The target was a phosphotyrosine protein phosphatase I domain-containing protein from Chloroflexota: MPSVLFVCTGNLHRSPMAEYFFKDKIGQNPAWQIASAGTYTRNGLPTTPEVITVMNQYGINARNHRSQEINRILLENYNLILCLASNHKEALQAEFPDLAERIFLLSEMGGKTVDVEDPIGGPMLEFQAAAREINEYLTTGFERIVELAG

The starting design was a 92-residue minibinder: MSEEEKREAGKEFAEWLDSEIKKAKTKNEIIDLFLKLMLMANRLIYYGVDLDVIERGLKKFKEFLEKNFVGGQENMMKDTDKVLKKIERKRQ

Backbone model:
């Protein structure tokens, strides 16, 4: 069963955008397991109004997102783990070295090695820029993601 | 924002942070403080509040994390460092 987990720190902005963009690209395929999580967060937090607004501009409803914190059991359930920033990747690989081959930076799927900055506290333009950047990496990396997730 | 409003916002930020650091005890309280701090610091940078005040607060928060968590806080530290780097870029 193909599976991918998107990871950032809070699971409030970057990784929910990635999760919901990818769900949209897959087209509600029940064979896929798609989720997001945070390296340091509380369970059950909603995403923010800025993210809801930006995702609505793409026709995607993220209102039902609820944050969750990573743990070993969660990570083991996913074939591919995509981190929004290098510090997330490095932290997960250090803590879970046996899973390191599943853990990549999102931008690596499209041949780049760049972080997606957290737009928290910034103007709507920064949320829009982050969403566009994430969507571009998912688009350019789509084939690679499907290959590694399955 | 006027220069007076910026000065007041910086003072309120510093006072708020000092108070919250003393109160935050549990993991969830520290996570809540971190999330609020990232929101407030980035907004104050955007509106041009005194960068030195913001920088001092972020460094104080890092010291708090070092004394109150052992492991697991590396991502909060790194995210805080990214805001400190944003301050350095704004000074150039």

The site consisted mostly of target loops. Binder helix 2 ran from the target's Tyr40, Thr41 and Arg42, past Thr9 and Leu12, to Ile120, Gly121 and Pro123. Binder helix 4 met the target's Thr9, Thr39, Tyr40, Asn87 and Asp115. All structures and effects on binding described here were computed, not measured.

The first step gave the M76N variant, a stronger predicted binder than the start. On helix 4, Met76 had only rested against the target's Tyr40. Asparagine kept that packing and added a hydrogen bond, which probably outweighed the loss of one between binder Asn42 and the target's Ile120 backbone. This variant became the current lead.

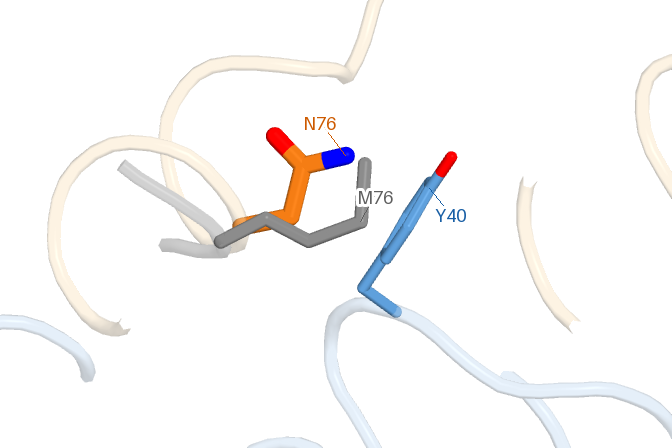
M76N beside target Tyr40, with the old side chain gray, the new one orange and the target blue. Dashes in these pictures mark polar contacts in a single prediction; the text goes by what most predictions agree on, which may be fewer bonds.

According to the model, I31E/L35K/N75Q likely diminished binding greatly. Binder Ile31 had covered the target's Tyr40, Thr41 and Arg42, Leu35 had met target Leu12, and Asn75 had hydrogen-bonded to target Thr39. No reliable complex emerged, plausibly because two hydrophobic packing residues became charged, and charges are costly to bury.

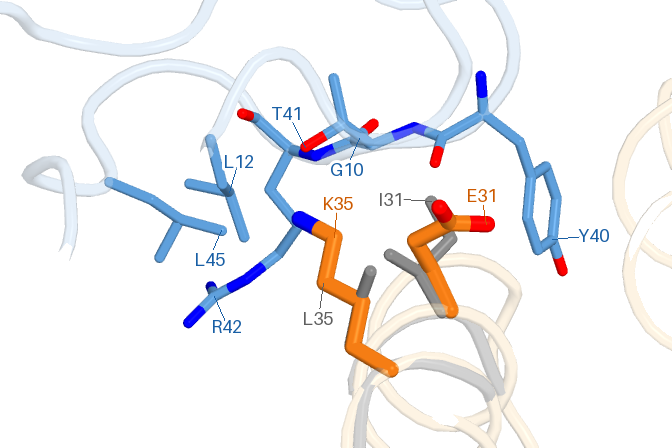
I31E and L35K, overlaid on the lead's pose, near target Leu12, Tyr40 and Thr41.

Upon M38L/Y46W/K82H, the complex was predicted to form less readily. Binder Leu38 only grazed the target's Ile120, which the longer methionine had reached well. His82 traded lysine's links to target Asn87 and Asp115 for a hydrogen bond to Glu117. Extra packing between binder Trp46 and target Glu126 apparently did not compensate.

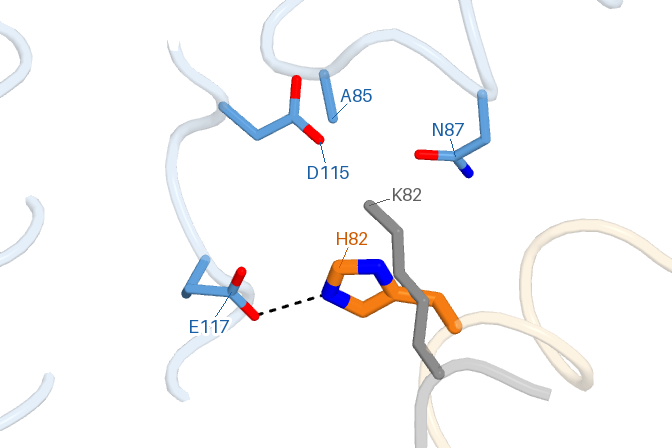
K82H with target Asn87, Asp115 and Glu117.

In silico, M38F/E74S/D79F lowered affinity. Binder position 38 still met target Ile120, and position 74 had no lasting contact either way. Phe79 lay against the target's Thr9, Thr39 and Tyr40, but could not reproduce aspartate's hydrogen bonds to Thr9 and Asn87, suggesting that this spot preferred a polar group.

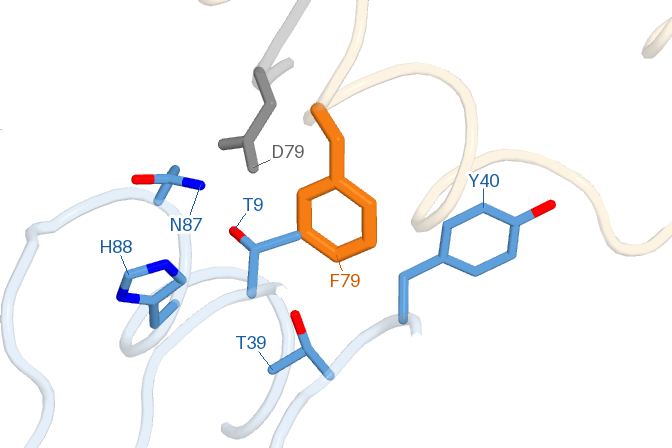
D79F with target Thr9, Thr39, Tyr40 and Asn87.

I30V/F34Y/D79E left the binder's modelled hold tighter, and all three replacements were carried forward. One carbon longer than aspartate, Glu79 kept the hydrogen bonds to target Thr9 and Asn87, adding another to His88 and a salt bridge to Arg14. Binder Val30 and Tyr34 kept their predecessors' contacts, so the longer acid seemed the likeliest cause, though it was not tested alone.

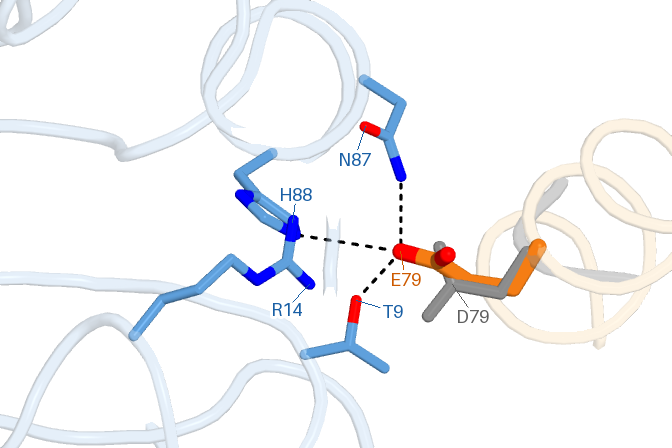
D79E with target Thr9, Arg14, Asn87 and His88.

The L39K/G71M/N76Q variant was a far weaker predicted binder than the current lead. Binder Leu39 had touched target Ile120, Asn76 had hydrogen-bonded to target Tyr40, and Gly71 had sat in a loop without a steady partner. The variant could not be placed with confidence, leaving the cause open.

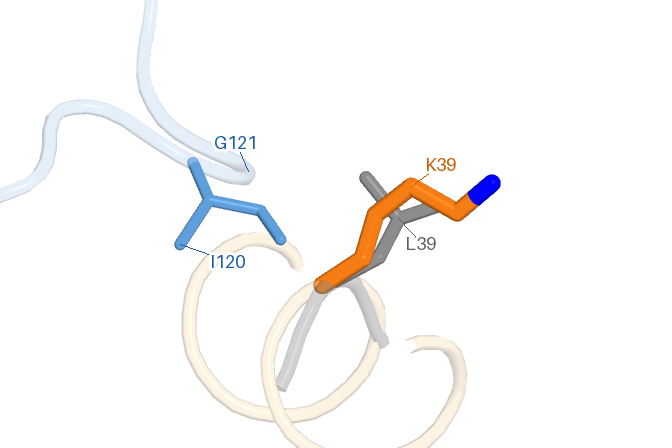
L39K, overlaid on the lead's pose, near target Ile120 and Gly121.

The model suggested that R43A/N75F/K82E sharply diminished binding. In the lead, Arg43 lay against target Gly121, Asn75 skimmed the surface, and Lys82 hydrogen-bonded to target Asn87. Removing two positive charges and adding a negative one may have suited the site poorly, but there was no dependable structure to check.

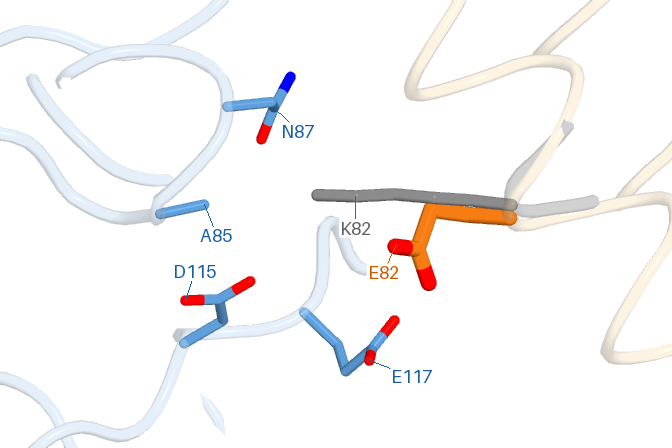
K82E, overlaid on the lead's pose, near target Asn87, Asp115 and Glu117.

With N42R/R43A/K78R, the complex was expected to form much less readily. Binder position 42 shifted from target Gly121 to Ile120, while Ala43 still touched Gly121. Arg78 lacked lysine's salt bridge to target Glu90, and binder Glu79 lost its links to target Arg14 and His88, so a disturbed polar network may have contributed.

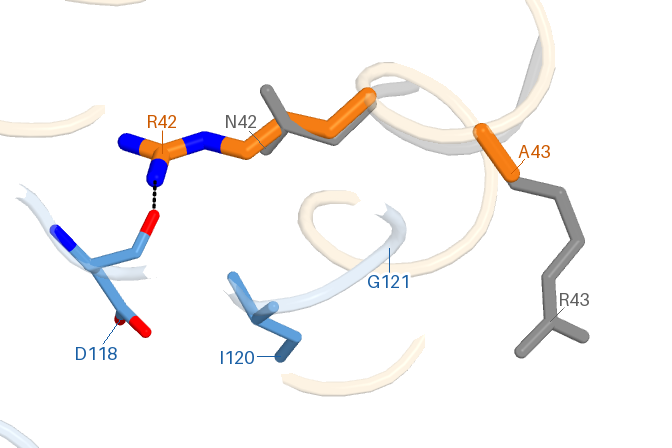
N42R and R43A with target Asp118, Ile120 and Gly121.

Y34R/N75L/K78E lowered computed affinity steeply, and the model found no convincing arrangement. The step removed the binder's aromatic ring from target Thr9 and Tyr40 and made the lightly engaged position 75 hydrophobic. It also reversed the binder charge facing target Glu90, probably turning attraction into repulsion.

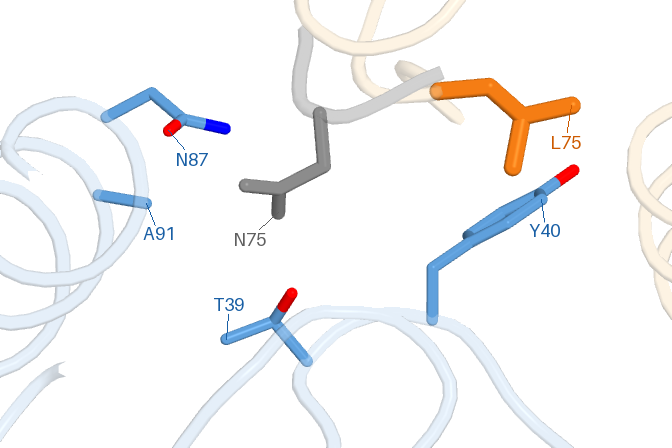
N75L, overlaid on the lead's pose, near target Thr39, Tyr40, Asn87 and Ala91.

N28E/L35F/L39K tightened the predicted hold and became the current lead. On helix 2, Leu35 had been only brushing the target, whereas the larger Phe35 settled against its Gly10, Leu12 and Thr41. Lys39 kept leucine's contact with target Ile120 and added Gly121, presumably using its long hydrocarbon stem. Binder Asn42 regained its hydrogen bond to the Ile120 backbone, while position 28 eased away from target Arg42. Better filling at position 35 was a plausible explanation, although no replacement was isolated.

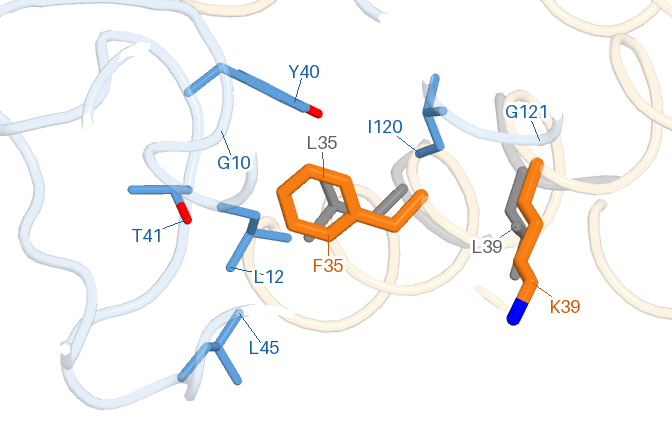
L35F and L39K with target Gly10, Leu12, Thr41, Ile120 and Gly121.

The R43A variant was predicted to be a much weaker binder. This helix 2 position hydrogen-bonded to target Gly121 backbone to backbone, and alanine preserved that bond, so the contacts did not explain the drop. Arginine's charge may have mattered at longer range.

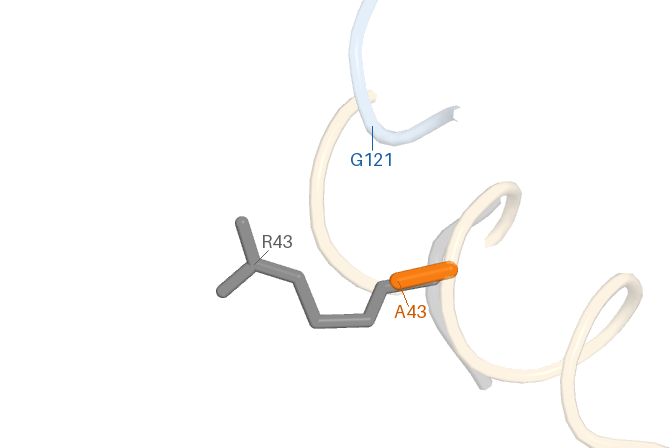
R43A beside target Gly121.

By the model's account, K27R/F35Y/M38I likely weakened binding severely. Binder Arg27 retained the salt bridge to target Glu69. Tyr35 hydrogen-bonded to the target backbone at Gly10 and Tyr40 but gave up packing against Leu12 and Thr41, and Ile38 scarcely reached target Ile120. The new hydrogen bonds seemed a poor exchange for close packing.

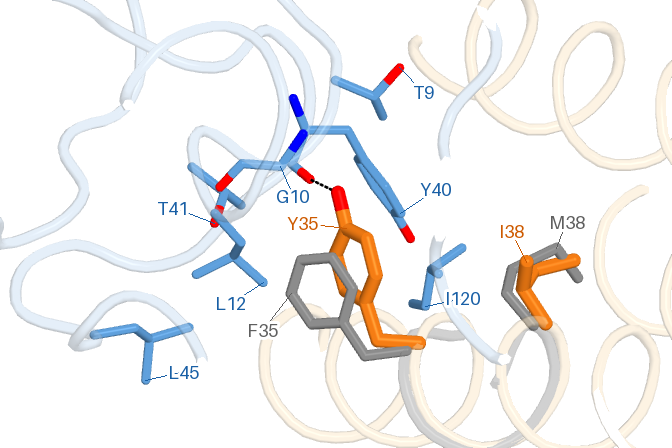
F35Y and M38I with target Gly10, Leu12, Tyr40 and Ile120.

Upon N75F/T80I/V83L, the modelled complex formed far less readily. Phe75 leaned on target Ala91, which asparagine had only grazed, while binder positions 80 and 83 stayed off the interface. The contacts offered no clear cause, though three bulkier side chains might have strained the fit of helix 4.

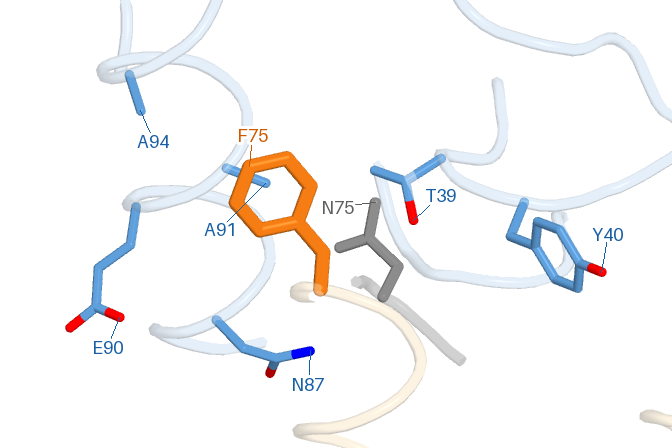
N75F with target Thr39, Asn87 and Ala91.

In silico, G71M alone cut affinity greatly. Neither residue made steady contact with the target, and binder Asn75 even gained hydrogen bonds. Glycine allows backbone angles that other residues resist, so the binder's loop may have depended on it. The same replacement could have accounted for the earlier L39K/G71M/N76Q result.

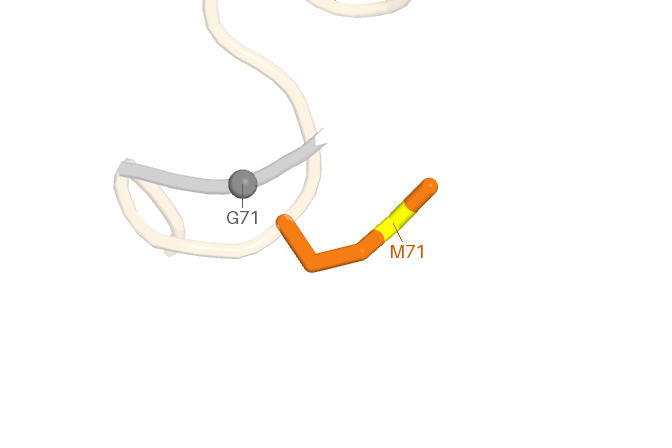
G71M, with no target residue near enough to draw.

W16F left the predicted hold looser. This helix 1 position had no lasting target contact before or after, so the effect was presumably indirect, perhaps because the smaller ring supported the binder's fold less well.

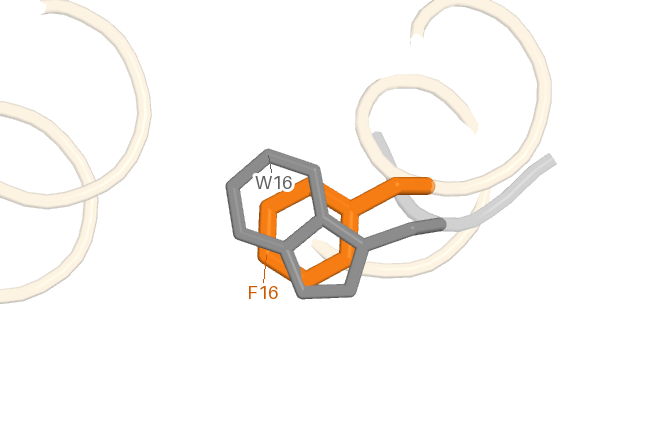
W16F, with no target residue close enough to show.

The N75F/N76Q/K82E variant was a far weaker binder in the calculation. Although Phe75 gained packing on target Thr39, Tyr40 and Ala91, binder positions 73 and 76 both lost their hydrogen bonds to Tyr40. Glu82 also gave up lysine's bond to target Asn87 and sat near the like-charged Asp115. Each of these polar changes could have hurt.

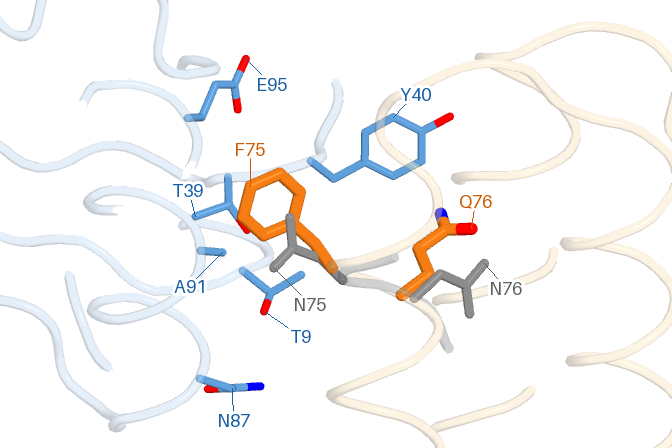
N75F and N76Q with target Thr39, Tyr40 and Ala91.

From the model's output, A41V/R43A/N75F likely diminished binding greatly. Binder position 41 remained off the interface, Ala43 lost the backbone hydrogen bond to target Gly121, and Phe75 pressed against target Thr39 and Ala91. R43A had already been costly alone, so the other replacements could not be judged separately.

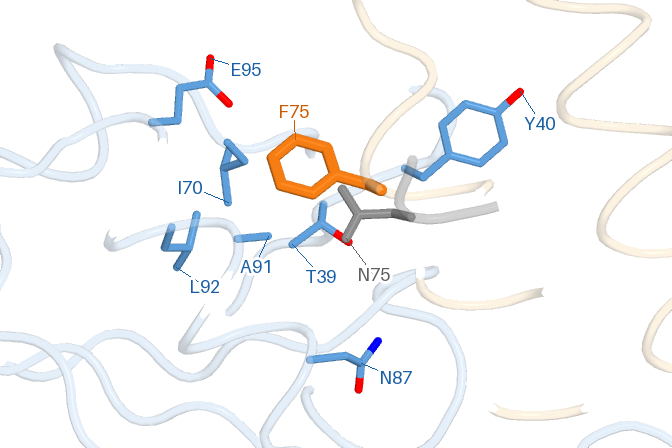
N75F with target Thr39, Tyr40 and Ala91.

The best design overall combined N28E/I30V/F34Y/L35F/L39K/M76N/D79E and was predicted to bind far better than the start, with a confidently modelled interface: MSEEEKREAGKEFAEWLDSEIKKAKTKEEVIDLYFKLMKMANRLIYYGVDLDVIERGLKKFKEFLEKNFVGGQENNMKETDKVLKKIERKRQ

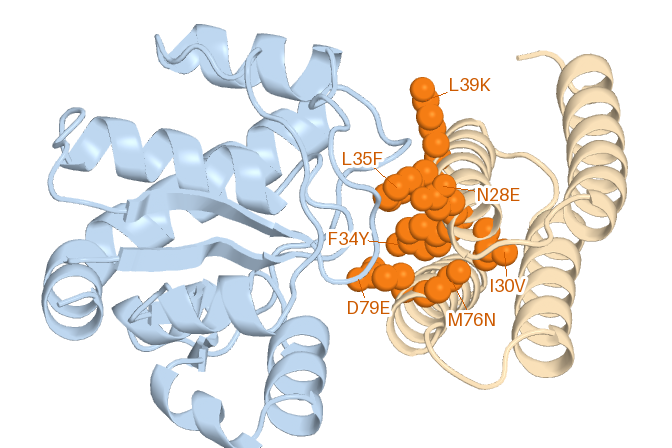
The final complex, with the target pale blue, the binder pale orange and side chains differing from the start as orange spheres.

For this target, the predictions favored close packing along binder helix 2. That meant a hydrophobic Ile31 against target Tyr40 and Thr41, an aromatic ring at position 34 over target Thr9 and Tyr40, and Phe35 against target Gly10, Leu12 and Thr41. The binder's long, flexible Met38 and Lys39 covered target Ile120, while its Asn42, Arg43 and Tyr46 held the same loop. Salt bridges joined binder Lys27 and Asp32 to target Glu69 and Arg42, respectively.

In and just before helix 4, the predictions favored hydrogen-bonding side chains: binder Gln73 and Asn76 for target Tyr40, binder Glu79 for target Thr9 and Asn87, and binder Lys82 for that same Asn87. Single replacements argued for keeping the binder's Arg43, Gly71 and Trp16, even though contacts did not reveal why. Combined replacements argued more tentatively against charges at binder positions 31, 34 and 35, tyrosine at 35, branched residues at 38, large hydrophobic residues at 75 or 79, and acids at 78 or 82.